# Antibody Fv variants against a Halonatronomonas betaini ankyrin repeat protein

The target was the ankyrin repeat domain-containing protein of Halonatronomonas betaini.

Target sequence: MDAQNINDKTPLIFSARYNDSPEIINTLLDFGADPTIQDRDGMMALDYAEENPDLVETEAYDRLLEETEAAKN

Starting Fv, numbered sequentially along each chain: VH: QVQLQQSGPGLVKPSQTLSLTCGISGDSISASPNRWNWLRQSPSRGLEWLGRTYYLKRFLNDYAVSMKSRITINPDTSRNQFSLQLNSVTPEDTAVYYCARVERGRGGGPRGALDVWGRGTLVTVSS VL: QSVLTQPPSASGTPGQRVTISCSGSSSVAGFDNVNWYQQVPGKPPKLLIYYNNKRPSGVSDRFSGSKSGTSASLAISGLQSEDEADYYCEADDWVLDGQVFGGGTKLTVL

Computed backbone of the complex, before any changes:
Amino acid sequence: MDAQNINDKTPLIFSARYNDSPEIINTLLDFGADPTIQDRDGMMALDYAEENPDLVETEAYDRLLEETEAAKN
Amino acid sequence: QVQLQQSGPGLVKPSQTLSLTCGISGDSISASPNRWNWLRQSPSRGLEWLGRTYYLKRFLNDYAVSMKSRITINPDTSRNQFSLQLNSVTPEDTAVYYCARVERGRGGGPRGALDVWGRGTLVTVSS
Amino acid sequence: QSVLTQPPSASGTPGQRVTISCSGSSSVAGFDNVNWYQQVPGKPPKLLIYYNNKRPSGVSDRFSGSKSGTSASLAISGLQSEDEADYYCEADDWVLDGQVFGGGTKLTVL
């Protein structure tokens, strides 16, 4: 579930950048995607999601934020 | 209204560096989350995405895999522009080069698509 | 390598409805965003459809988009002579971490 592409992006990171469907975020987290994996630029899914207007005010974003913070503590 | 203005030489010799600049008016190159792209178009290859630069906590670059070894895209915040450098060109690099914006913010335009394009610059690679 | 496949040409007569297909490889699966561009000869591409089926301001409602799985379609109803142009689909590719375009479809209005 956390396979990394040529720039070390996971499916969760890619979905946070490009997806206008928050259900994909929830599905990936339900299947145990690790929200703290960093791509080659040192960015996590949350970093991209903060700048995605299709996600930032959704429950999927809030969940991503909470799970990222929990995994880092 | 956002406009993109391209400049650069239209003739480049083989093995040299192709260098183009795209100026931005009506928007800022550091406006997160907008993305600033270079593309090209030729009869043999069609429309190709080359790469982009954008600001996310710092300036980041994404490059097409086929171009990664030869391409550099640089933002210039003081001039509100971004450049393309393509090293070691061959005649197969002859194309019309475009710069284009992807808007991803809350600005009311179409998000996630190349919504503003420069006029294009024909670059011919020939001896 | 990920490729978006379009028919190289399409044609219709004024007033007809024409569709242009765009199909992707498996590497474009898992995201829902296909964009469409119109290019009149001698000009840069112009955005027609974004996010599969949304029209930017100023684009006629004669243009519509749809997507099912890895296959997308642009439809042009009430075909007019000014619709004669090249049409490109575009999407993000997860494997290549970049944008890919279809080969383009030349639409002829007969």
């Amino acid at each position: 579930m956390d396979a990394q592409n040529i720039n070390d992006k996971t499916p969760l990171i890619f979905s946070a950048r490009y997806n206008d469907s928050p259900e994909i975020i929830n599905t990936l987290l339900d299947f145990g995607a690790d929200p703290t994996i960093q791509d080659r630029d040192g960015m996590m899914a949350l970093d991209y999601a903060e700048e995605n207007p299709d996600l930032v005010e959704t429950e999927a974003y809030d969940r991503l934020l909470e799970e990222t913070e929990a995994a880092k503590n | 209204q956002v406009q993109l203005q391209q400049s650069g030489p239209g003739l480049v010799k083989p093995s040299q560096t192709l260098s183009l600049t795209c100026g931005i008016s009506g928007d800022s190159i550091s406006a997160s989350p907008n993305r600033w792209n270079w593309l090209r178009q030729s009869p043999s290859r069609g429309l190709e995405w080359l790469g982009r630069t954008y600001y996310l906590k710092r300036f980041l670059n994404d490059y097409a895999v086929s171009m990664k070894s030869r391409i550099t895209i640089n933002p210039d915040t003081s001039r509100n522009q971004f450049s393309l450098q393509l090293n070691s060109v061959t005649p197969e690099d002859t194309a019309v080069y475009y710069c284009a914006r992807v808007e991803r913010g809350r600005g009311g335009g179409p998000r996630g698509a190349l919504d503003v394009w420069g006029r294009g610059t024909l670059v011919t690679v020939s001896s | 390598q990920s490729v978006l496949t379009q028919p190289p040409s399409a044609s219709g007569t004024p007033g007809q409805r024409v569709t242009i297909s765009c199909s992707g490889s498996s590497s474009v699966a898992g995201f829902d965003n296909v964009n469409w561009y119109q290019q009149v000869p001698g000009k840069p591409p112009k955005l027609l459809i974004y996010y599969n089926n949304k029209r930017p301001s100023g684009v006629s409602d004669r243009f519509s988009g749809s997507k099912s799985g890895t296959s997308a379609s642009l439809a042009i109803s009430g075909l007019q002579s000014e619709d004669e142009a090249d049409y490109y689909c575009e999407a993000d590719d997860w494997v290549l971490d970049g944008q890919v375009f279809g080969g383009g479809t030349k639409l002829t209005v007969l």

All structures and effects described here are model predictions, and none has been tested by experiment.

## 1. Light Leu96Gly/Asp97Leu

Both changes lay in CDR-L3. Light Leu96 only grazed target Ile6, whereas light Asp97 hydrogen-bonded to target Asn7 and formed salt bridges with Lys9 and Arg17. The mutant ranked far worse than its parent, the starting design. It could not be placed reliably on the target. Losing a carboxylate between basic side chains was a plausible cause, although glycine may also have loosened the loop.

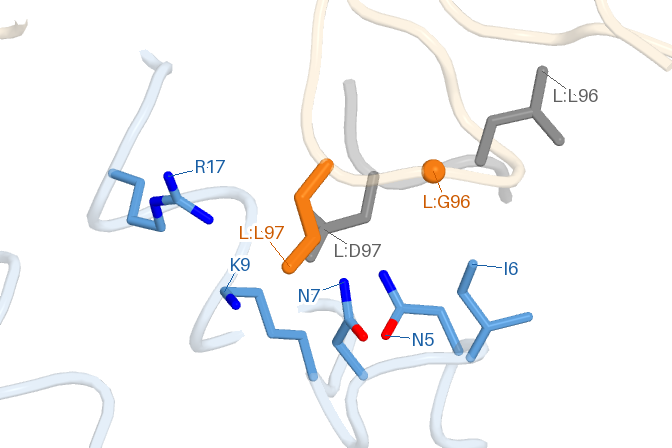
Light Leu96Gly/Asp97Leu laid onto the parent's pose near target Ile6, Asn7, Lys9 and Arg17, with old side chains gray, new ones orange and target residues blue. Here and below, any dashes link polar atoms that lie close in one sampled model; the discussion ignores those that don't recur across predictions.

## 2. Heavy Ser32Tyr/Arg104Phe

Heavy Ser32 in CDR-H1 hydrogen-bonded to target Glu51, while heavy Arg104 in CDR-H3 bonded to the backbone of target Arg17 and lay against Tyr18. Predicted affinity was essentially unchanged, and the parent was kept. Heavy Tyr32 found no lasting partner and Phe104 merely brushed target Arg17, suggesting that the original hydrogen bonds were dispensable.

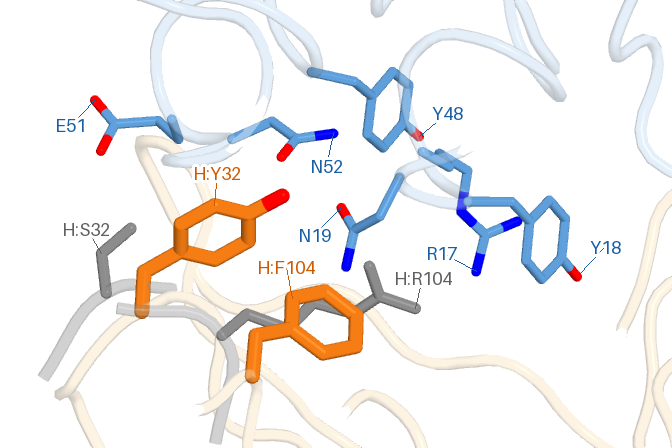
Heavy Ser32Tyr/Arg104Phe with target Arg17, Tyr18 and Glu51.

## 3. Heavy Lys57Tyr, light Phe31Asp

Heavy Lys57 in CDR-H2 rested on target Met43 and paired with Asp47; light Phe31 in CDR-L1 lay against target Phe14. By the model, this mutant was far less likely to bind. No dependable complex emerged. Either the lost salt bridge or a new charge beside a hydrophobic ring could have been responsible.

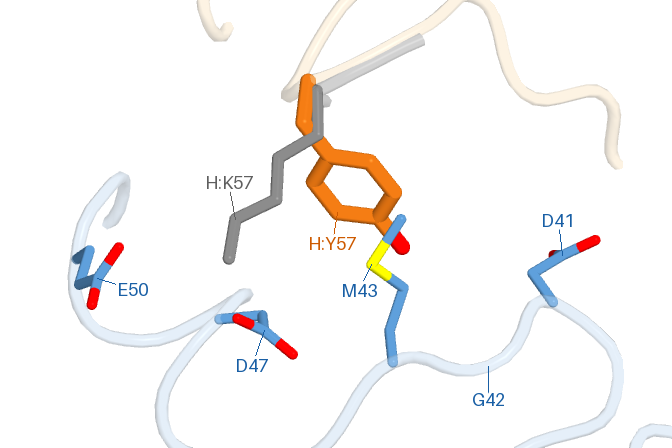
Heavy Lys57Tyr laid onto the parent's pose near target Met43 and Asp47.

## 4. Light Leu96Val/Asp97Asn

These changes replaced light Leu96, at the edge of target Ile6, and light Asp97, the partner of target Asn7, Lys9 and Arg17. Predicted affinity decreased sharply, and the binding mode was left uncertain. Asparagine preserves the size of aspartate but not its charge, which pointed to the salt bridges, though the valine could not be excluded.

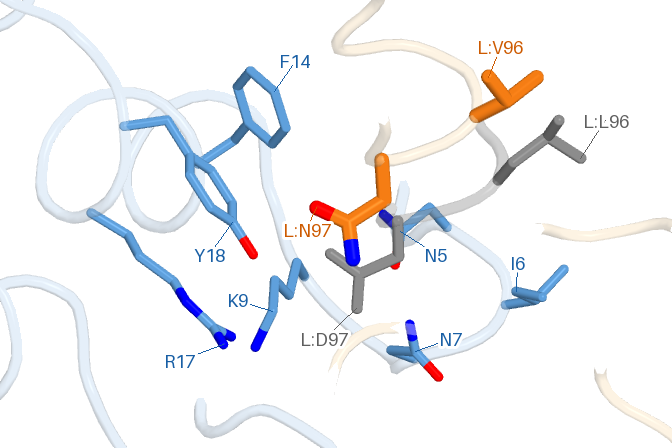
Light Leu96Val/Asp97Asn with target Ile6, Asn7, Lys9 and Arg17.

## 5. Light Ala29Met/Trp94Phe

Light Ala29 in CDR-L1 had no stable contact with the target. Light Trp94 in CDR-L3 covered target Ala3, Asn5, Pro11 and Phe14, and its backbone hydrogen-bonded to Asn5. The mutant ranked better and became the parent. Light Phe94 kept that bond and exchanged target Ala3 for Lys9 and Thr10, while light Asp97 settled against target Asn5. The smaller ring may have seated more snugly. Light Met29 stayed clear of the target, but an indirect contribution remained possible.

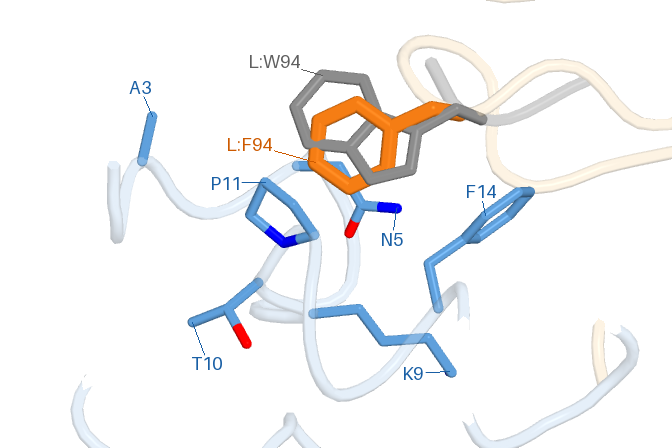
Light Trp94Phe with target Asn5, Lys9, Thr10, Pro11 and Phe14.

## 6. Light Phe31Ile/Phe94Leu

Both light-chain rings touched target Phe14, and light Phe94 also spanned target Asn5 and Lys9 through Pro11. With the two replaced, predicted affinity decreased. Light Ile31 just reached target Asn19, and light Leu94 retained only Phe14 and the backbone bond to Asn5. These branched side chains apparently covered the patch less well than the flat rings had.

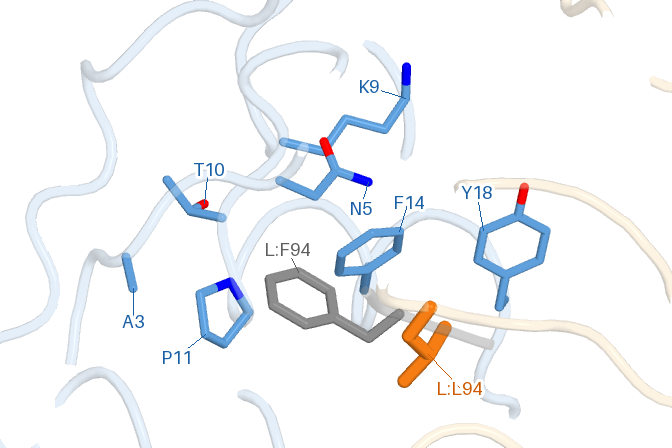
Light Phe94Leu with target Asn5, Pro11 and Phe14.

## 7. Heavy Arg52Ile, light Phe31Tyr

Heavy Arg52 in CDR-H2 sat close to the like-charged target Arg17, and light Phe31 contacted target Phe14. The ranking hardly moved, so the parent stayed. Neither new residue engaged the target steadily. The pose shifted: heavy Leu56 left target Met43 and Tyr48 for Pro53, and heavy Arg58 paired with target Glu51. Relief of repulsion may have offset the lost packing.

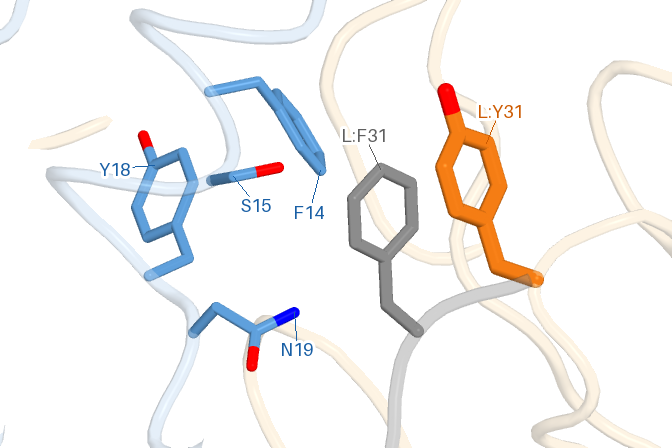
Light Phe31Tyr with target Phe14, Tyr18 and Asn19.

## 8. Light Val95Leu/Asp97Tyr

Light Val95 in CDR-L3 skimmed target Asn5 and Ile6, while light Asp97 held target Asn7, Lys9 and Arg17. The model judged this mutant much less likely to bind and gave it no trustworthy placement. A bulky, neutral tyrosine could not reproduce the salt bridges and may have crowded the site; the leucine's share was unknown.

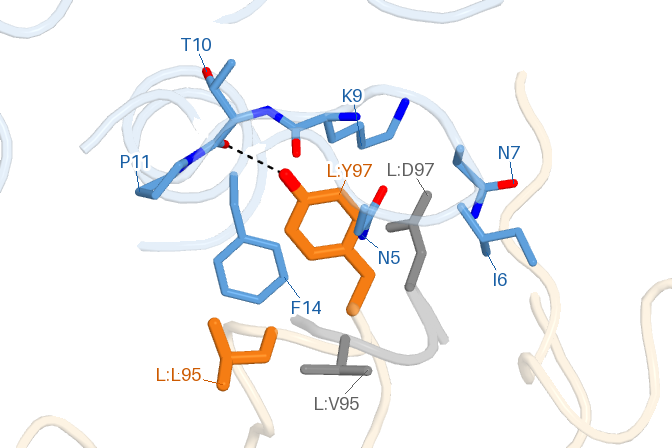
Light Val95Leu/Asp97Tyr with target Asn5, Ile6, Asn7 and Lys9.

## 9. Heavy Arg104His

In the parent, heavy Arg104 hydrogen-bonded to the backbone of target Arg17. Predicted affinity increased, and this single change was carried forward. Heavy His104 bonded to the backbones of target Arg17 and Glu51 and nestled against Arg17, Tyr18 and Asn52. Target Arg17 also switched its salt bridge from heavy Asp62 to light Asp92. A compact, largely neutral ring able to hydrogen-bond probably suited this spot better than a long cation or the nonpolar phenylalanine of mutant 2.

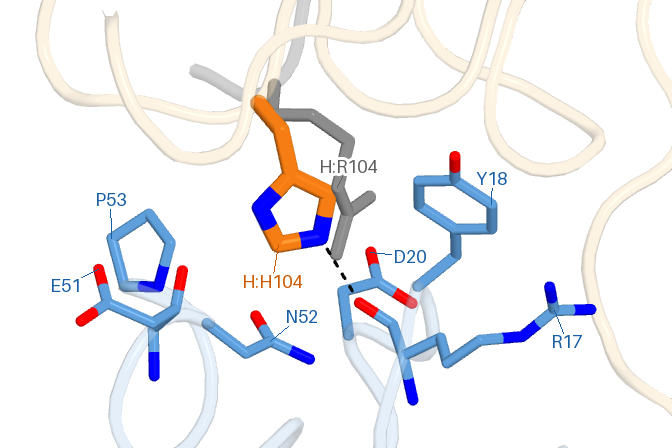
Heavy Arg104His with target Arg17, Tyr18, Glu51 and Asn52.

## 10. Heavy Tyr54Ala

Heavy Tyr54 in CDR-H2 made only marginal contact with target Tyr48. The mutant ranked level with the parent and was not adopted. Heavy Ala54 lay at the fringe of target Arg17. Heavy Leu56 and Lys57 lost target Met43, but heavy Leu60 reached target Tyr48 and heavy Arg52 bonded to Tyr18. The ring seemed to contribute little that its neighbours could not make up.

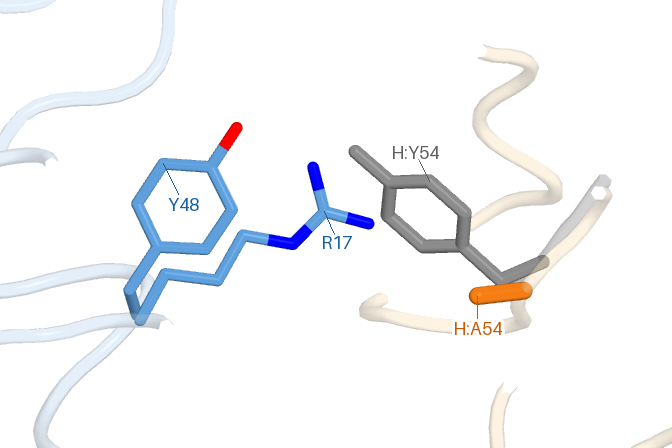
Heavy Tyr54Ala with target Arg17 and Tyr48.

## 11. Heavy Arg35Val, light Phe31Leu

Heavy Arg35 in CDR-H1 leaned on target Tyr18, and light Phe31 on target Pro11 and Phe14. The predicted likelihood of binding stayed about the same, as did the choice of parent. Light Leu31 preserved both contacts and added a bond from its backbone to target Asn19, suggesting that aromaticity was optional there. Heavy Val35 scarcely reached target Arg17. New hydrogen bonds from heavy Arg52 and Tyr54 may have balanced contacts lost by heavy His104.

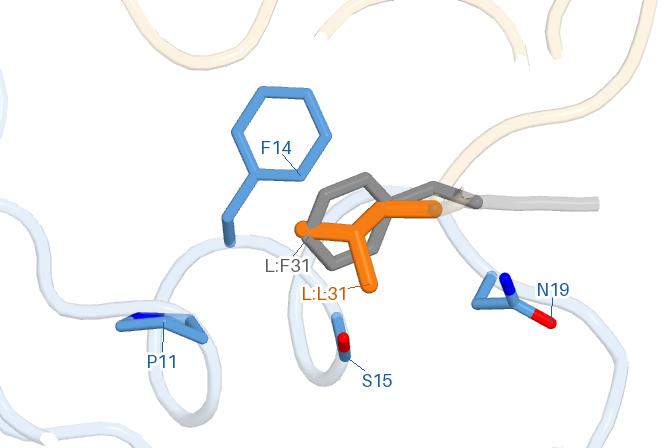
Light Phe31Leu with target Pro11, Phe14 and Asn19.

## 12. Heavy Tyr54Asn, light Phe94Tyr

Heavy Tyr54 grazed target Tyr48, while light Phe94 lay across target Asn5, Lys9, Thr10, Pro11 and Phe14. This pair ranked worse. Light Tyr94 gained hydrogen bonds to the backbones of target Ala3 and Lys9 but lost its packing against Lys9 and Thr10, and heavy Asn54 had no steady partner. The pose shifted, drawing heavy Leu56 off target Met43 and Tyr48. Since heavy position 54 had tolerated alanine, the added hydroxyl was the likelier cause.

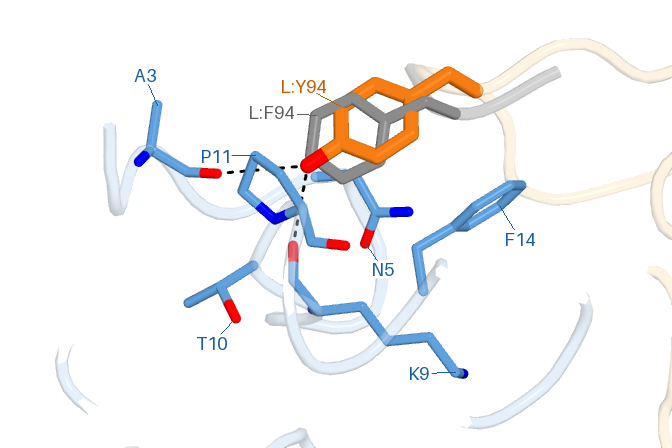
Light Phe94Tyr with target Ala3, Lys9, Pro11 and Phe14.

## 13. Heavy Leu60Arg, light Asp93Tyr

Heavy Leu60 in CDR-H2 rested against target Asp41 and Met43; light Asp93 in CDR-L3 was in slight contact with target Phe14. A large decrease in predicted affinity followed. Yet heavy Arg60 kept the packing and added a salt bridge and a hydrogen bond to target Asp41, and light Tyr93 remained peripheral. Heavy Lys57 and His104 lost some contacts, but these differences did not clearly explain so large a drop.

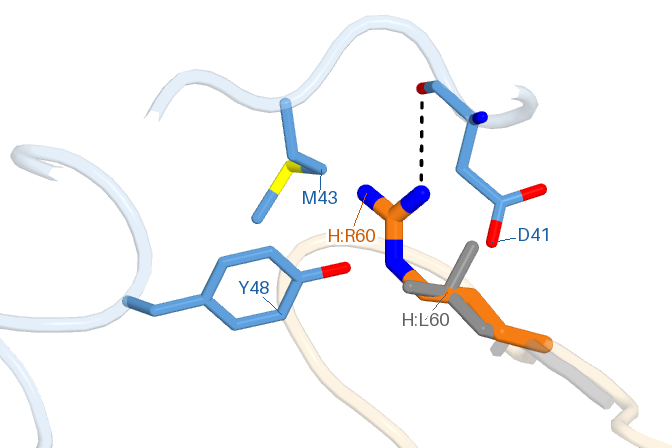
Heavy Leu60Arg with target Asp41 and Met43.

## 14. Heavy Ser32Val, light Asp97Asn

Heavy Ser32 hydrogen-bonded to target Glu51, and light Asp97 engaged target Asn5, Asn7, Lys9 and Arg17. The mutant fell far below the parent in rank, with no well-defined complex. Heavy Ser32 had been replaced without evident cost in mutant 2, so the missing negative charge was again the probable reason.

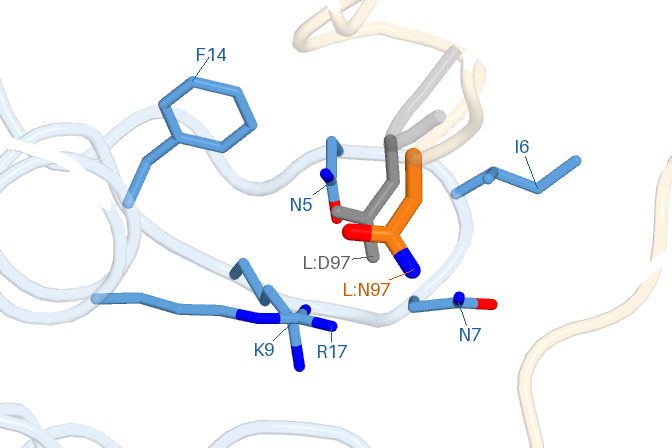
Light Asp97Asn with target Asn7, Lys9 and Arg17.

## 15. Heavy Val102Ile, light Phe94Glu

Heavy Val102 in CDR-H3 touched target Tyr18, and light Phe94 occupied the patch around target Pro11 and Phe14. Binding became far less likely, by the model. Light Glu94 kept only target Phe14 and the backbone bond to Asn5, while heavy Ile102 and His104 both lost target Tyr18. A carboxylate was probably a poor match for the largely nonpolar patch, though the heavy-chain change may have added to the loss.

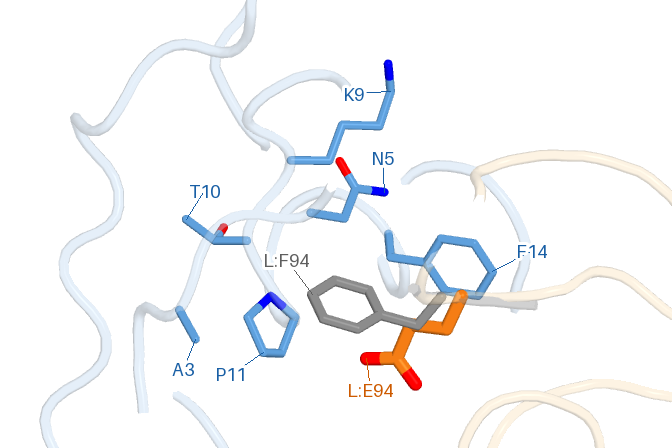
Light Phe94Glu with target Asn5, Pro11 and Phe14.

## 16. Heavy Arg35Ile, light Leu96Ser

Heavy Arg35 lay against target Tyr18, and light Leu96 brushed target Ile6. The model rated the mutant more likely to bind, and it replaced the parent. Heavy Ile35 and light Ser96 made only faint contact, with target Arg17 and Ile6 respectively. Elsewhere, heavy Arg52 bonded to target Tyr18, heavy Tyr54 closed on Arg17, and the light Phe31 backbone bonded to Asn19. Removing a cation near target Arg17 may have helped, but valine had brought no gain in mutant 11, so the contacts left the improvement partly unexplained.

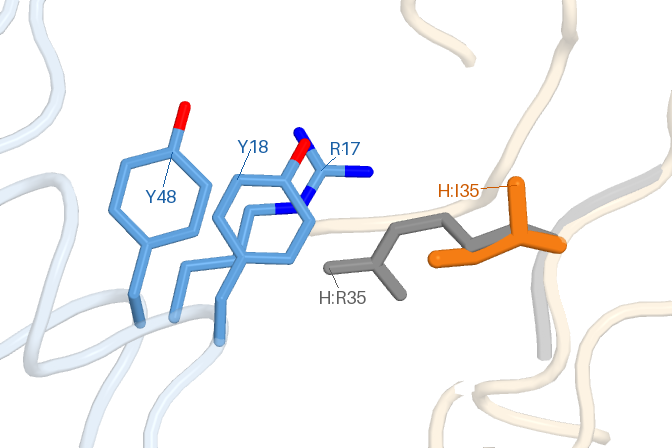
Heavy Arg35Ile with target Arg17 and Tyr18.

## 17. Heavy Leu56Ile/Gly105Tyr

Heavy Leu56 in CDR-H2 fitted among target Met43, Asp47, Tyr48 and Glu51, and heavy Gly105 in CDR-H3 bordered target Pro53. Predicted affinity decreased. Heavy Ile56 held only target Tyr48 and Glu51, heavy Tyr105 made no lasting contact, and heavy Arg111 slipped off target Pro53. Isoleucine's branching may have fitted less well, or the loop may have needed glycine's flexibility.

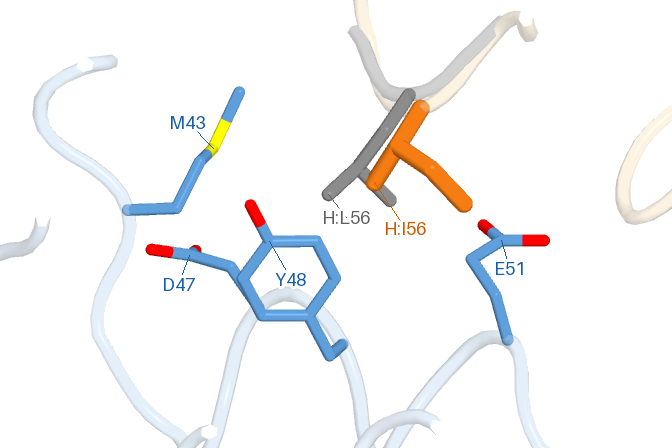
Heavy Leu56Ile with target Met43, Asp47, Tyr48 and Glu51.

## 18. Heavy Arg106Ser, light Asp97Thr

Heavy Arg106 in CDR-H3 formed a salt bridge with target Glu51. Light Asp97 formed one with target Lys9 and also bonded to Asn7. The mutant ranked far worse. Heavy Ser106 touched target Pro53 and light Thr97 hydrogen-bonded to target Asn5 and Asn7, but both salt bridges were gone. Neutral hydrogen bonds apparently could not stand in for the charge pairs.

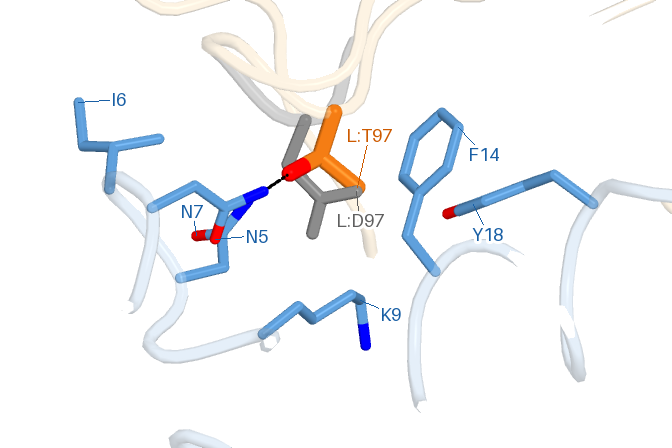
Light Asp97Thr with target Asn5, Asn7 and Lys9.

## Final design and target preferences

Mutant 16 was the best overall, carrying heavy Arg35Ile/Arg104His and light Ala29Met/Trp94Phe/Leu96Ser. It ranked far better than the starting design, and its interface was predicted with moderate confidence.

Final sequence: VH: QVQLQQSGPGLVKPSQTLSLTCGISGDSISASPNIWNWLRQSPSRGLEWLGRTYYLKRFLNDYAVSMKSRITINPDTSRNQFSLQLNSVTPEDTAVYYCARVEHGRGGGPRGALDVWGRGTLVTVSS VL: QSVLTQPPSASGTPGQRVTISCSGSSSVMGFDNVNWYQQVPGKPPKLLIYYNNKRPSGVSDRFSGSKSGTSASLAISGLQSEDEADYYCEADDFVSDGQVFGGGTKLTVL

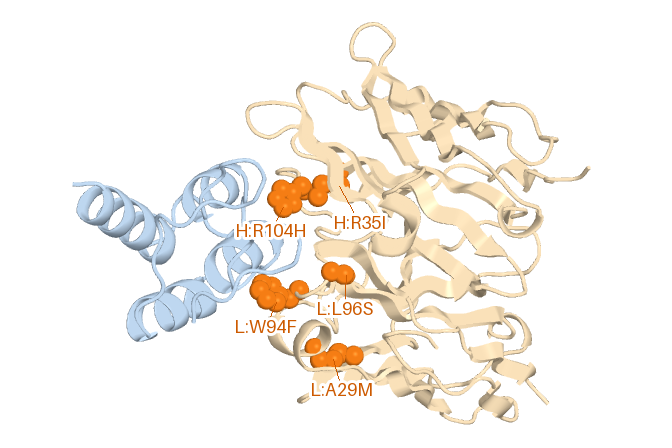
The final complex, with the target pale blue, the binder pale orange and side chains that differ from the start as orange spheres.

The predictions most consistently favored aspartate at light 97, facing target Asn7 and Lys9: every mutant lacking it ranked far worse, although each carried a second change. On the adjacent Pro11 and Phe14 patch they favored phenylalanine at light 94 and a hydrophobic residue, phenylalanine or leucine, at light 31.

Across the site, the favored designs kept heavy Leu56 against target Met43 and Tyr48 and heavy Leu60 against Asp41. Heavy Lys57, Arg106 and Arg111 supplied positive charges for target Asp47, Glu51 and Asp54. Near target Arg17 and Tyr18, histidine was preferred to arginine at heavy 104, the only gain traced to a single change, though its contacts did not persist in the final model. Heavy 32, 35 and 54 appeared more permissive.

The predictions argued against neutralizing light 97 and against leucine, tyrosine or glutamate at light 94. They also cautioned against trading close packing for extra polar bonds, which did not by themselves raise predicted affinity.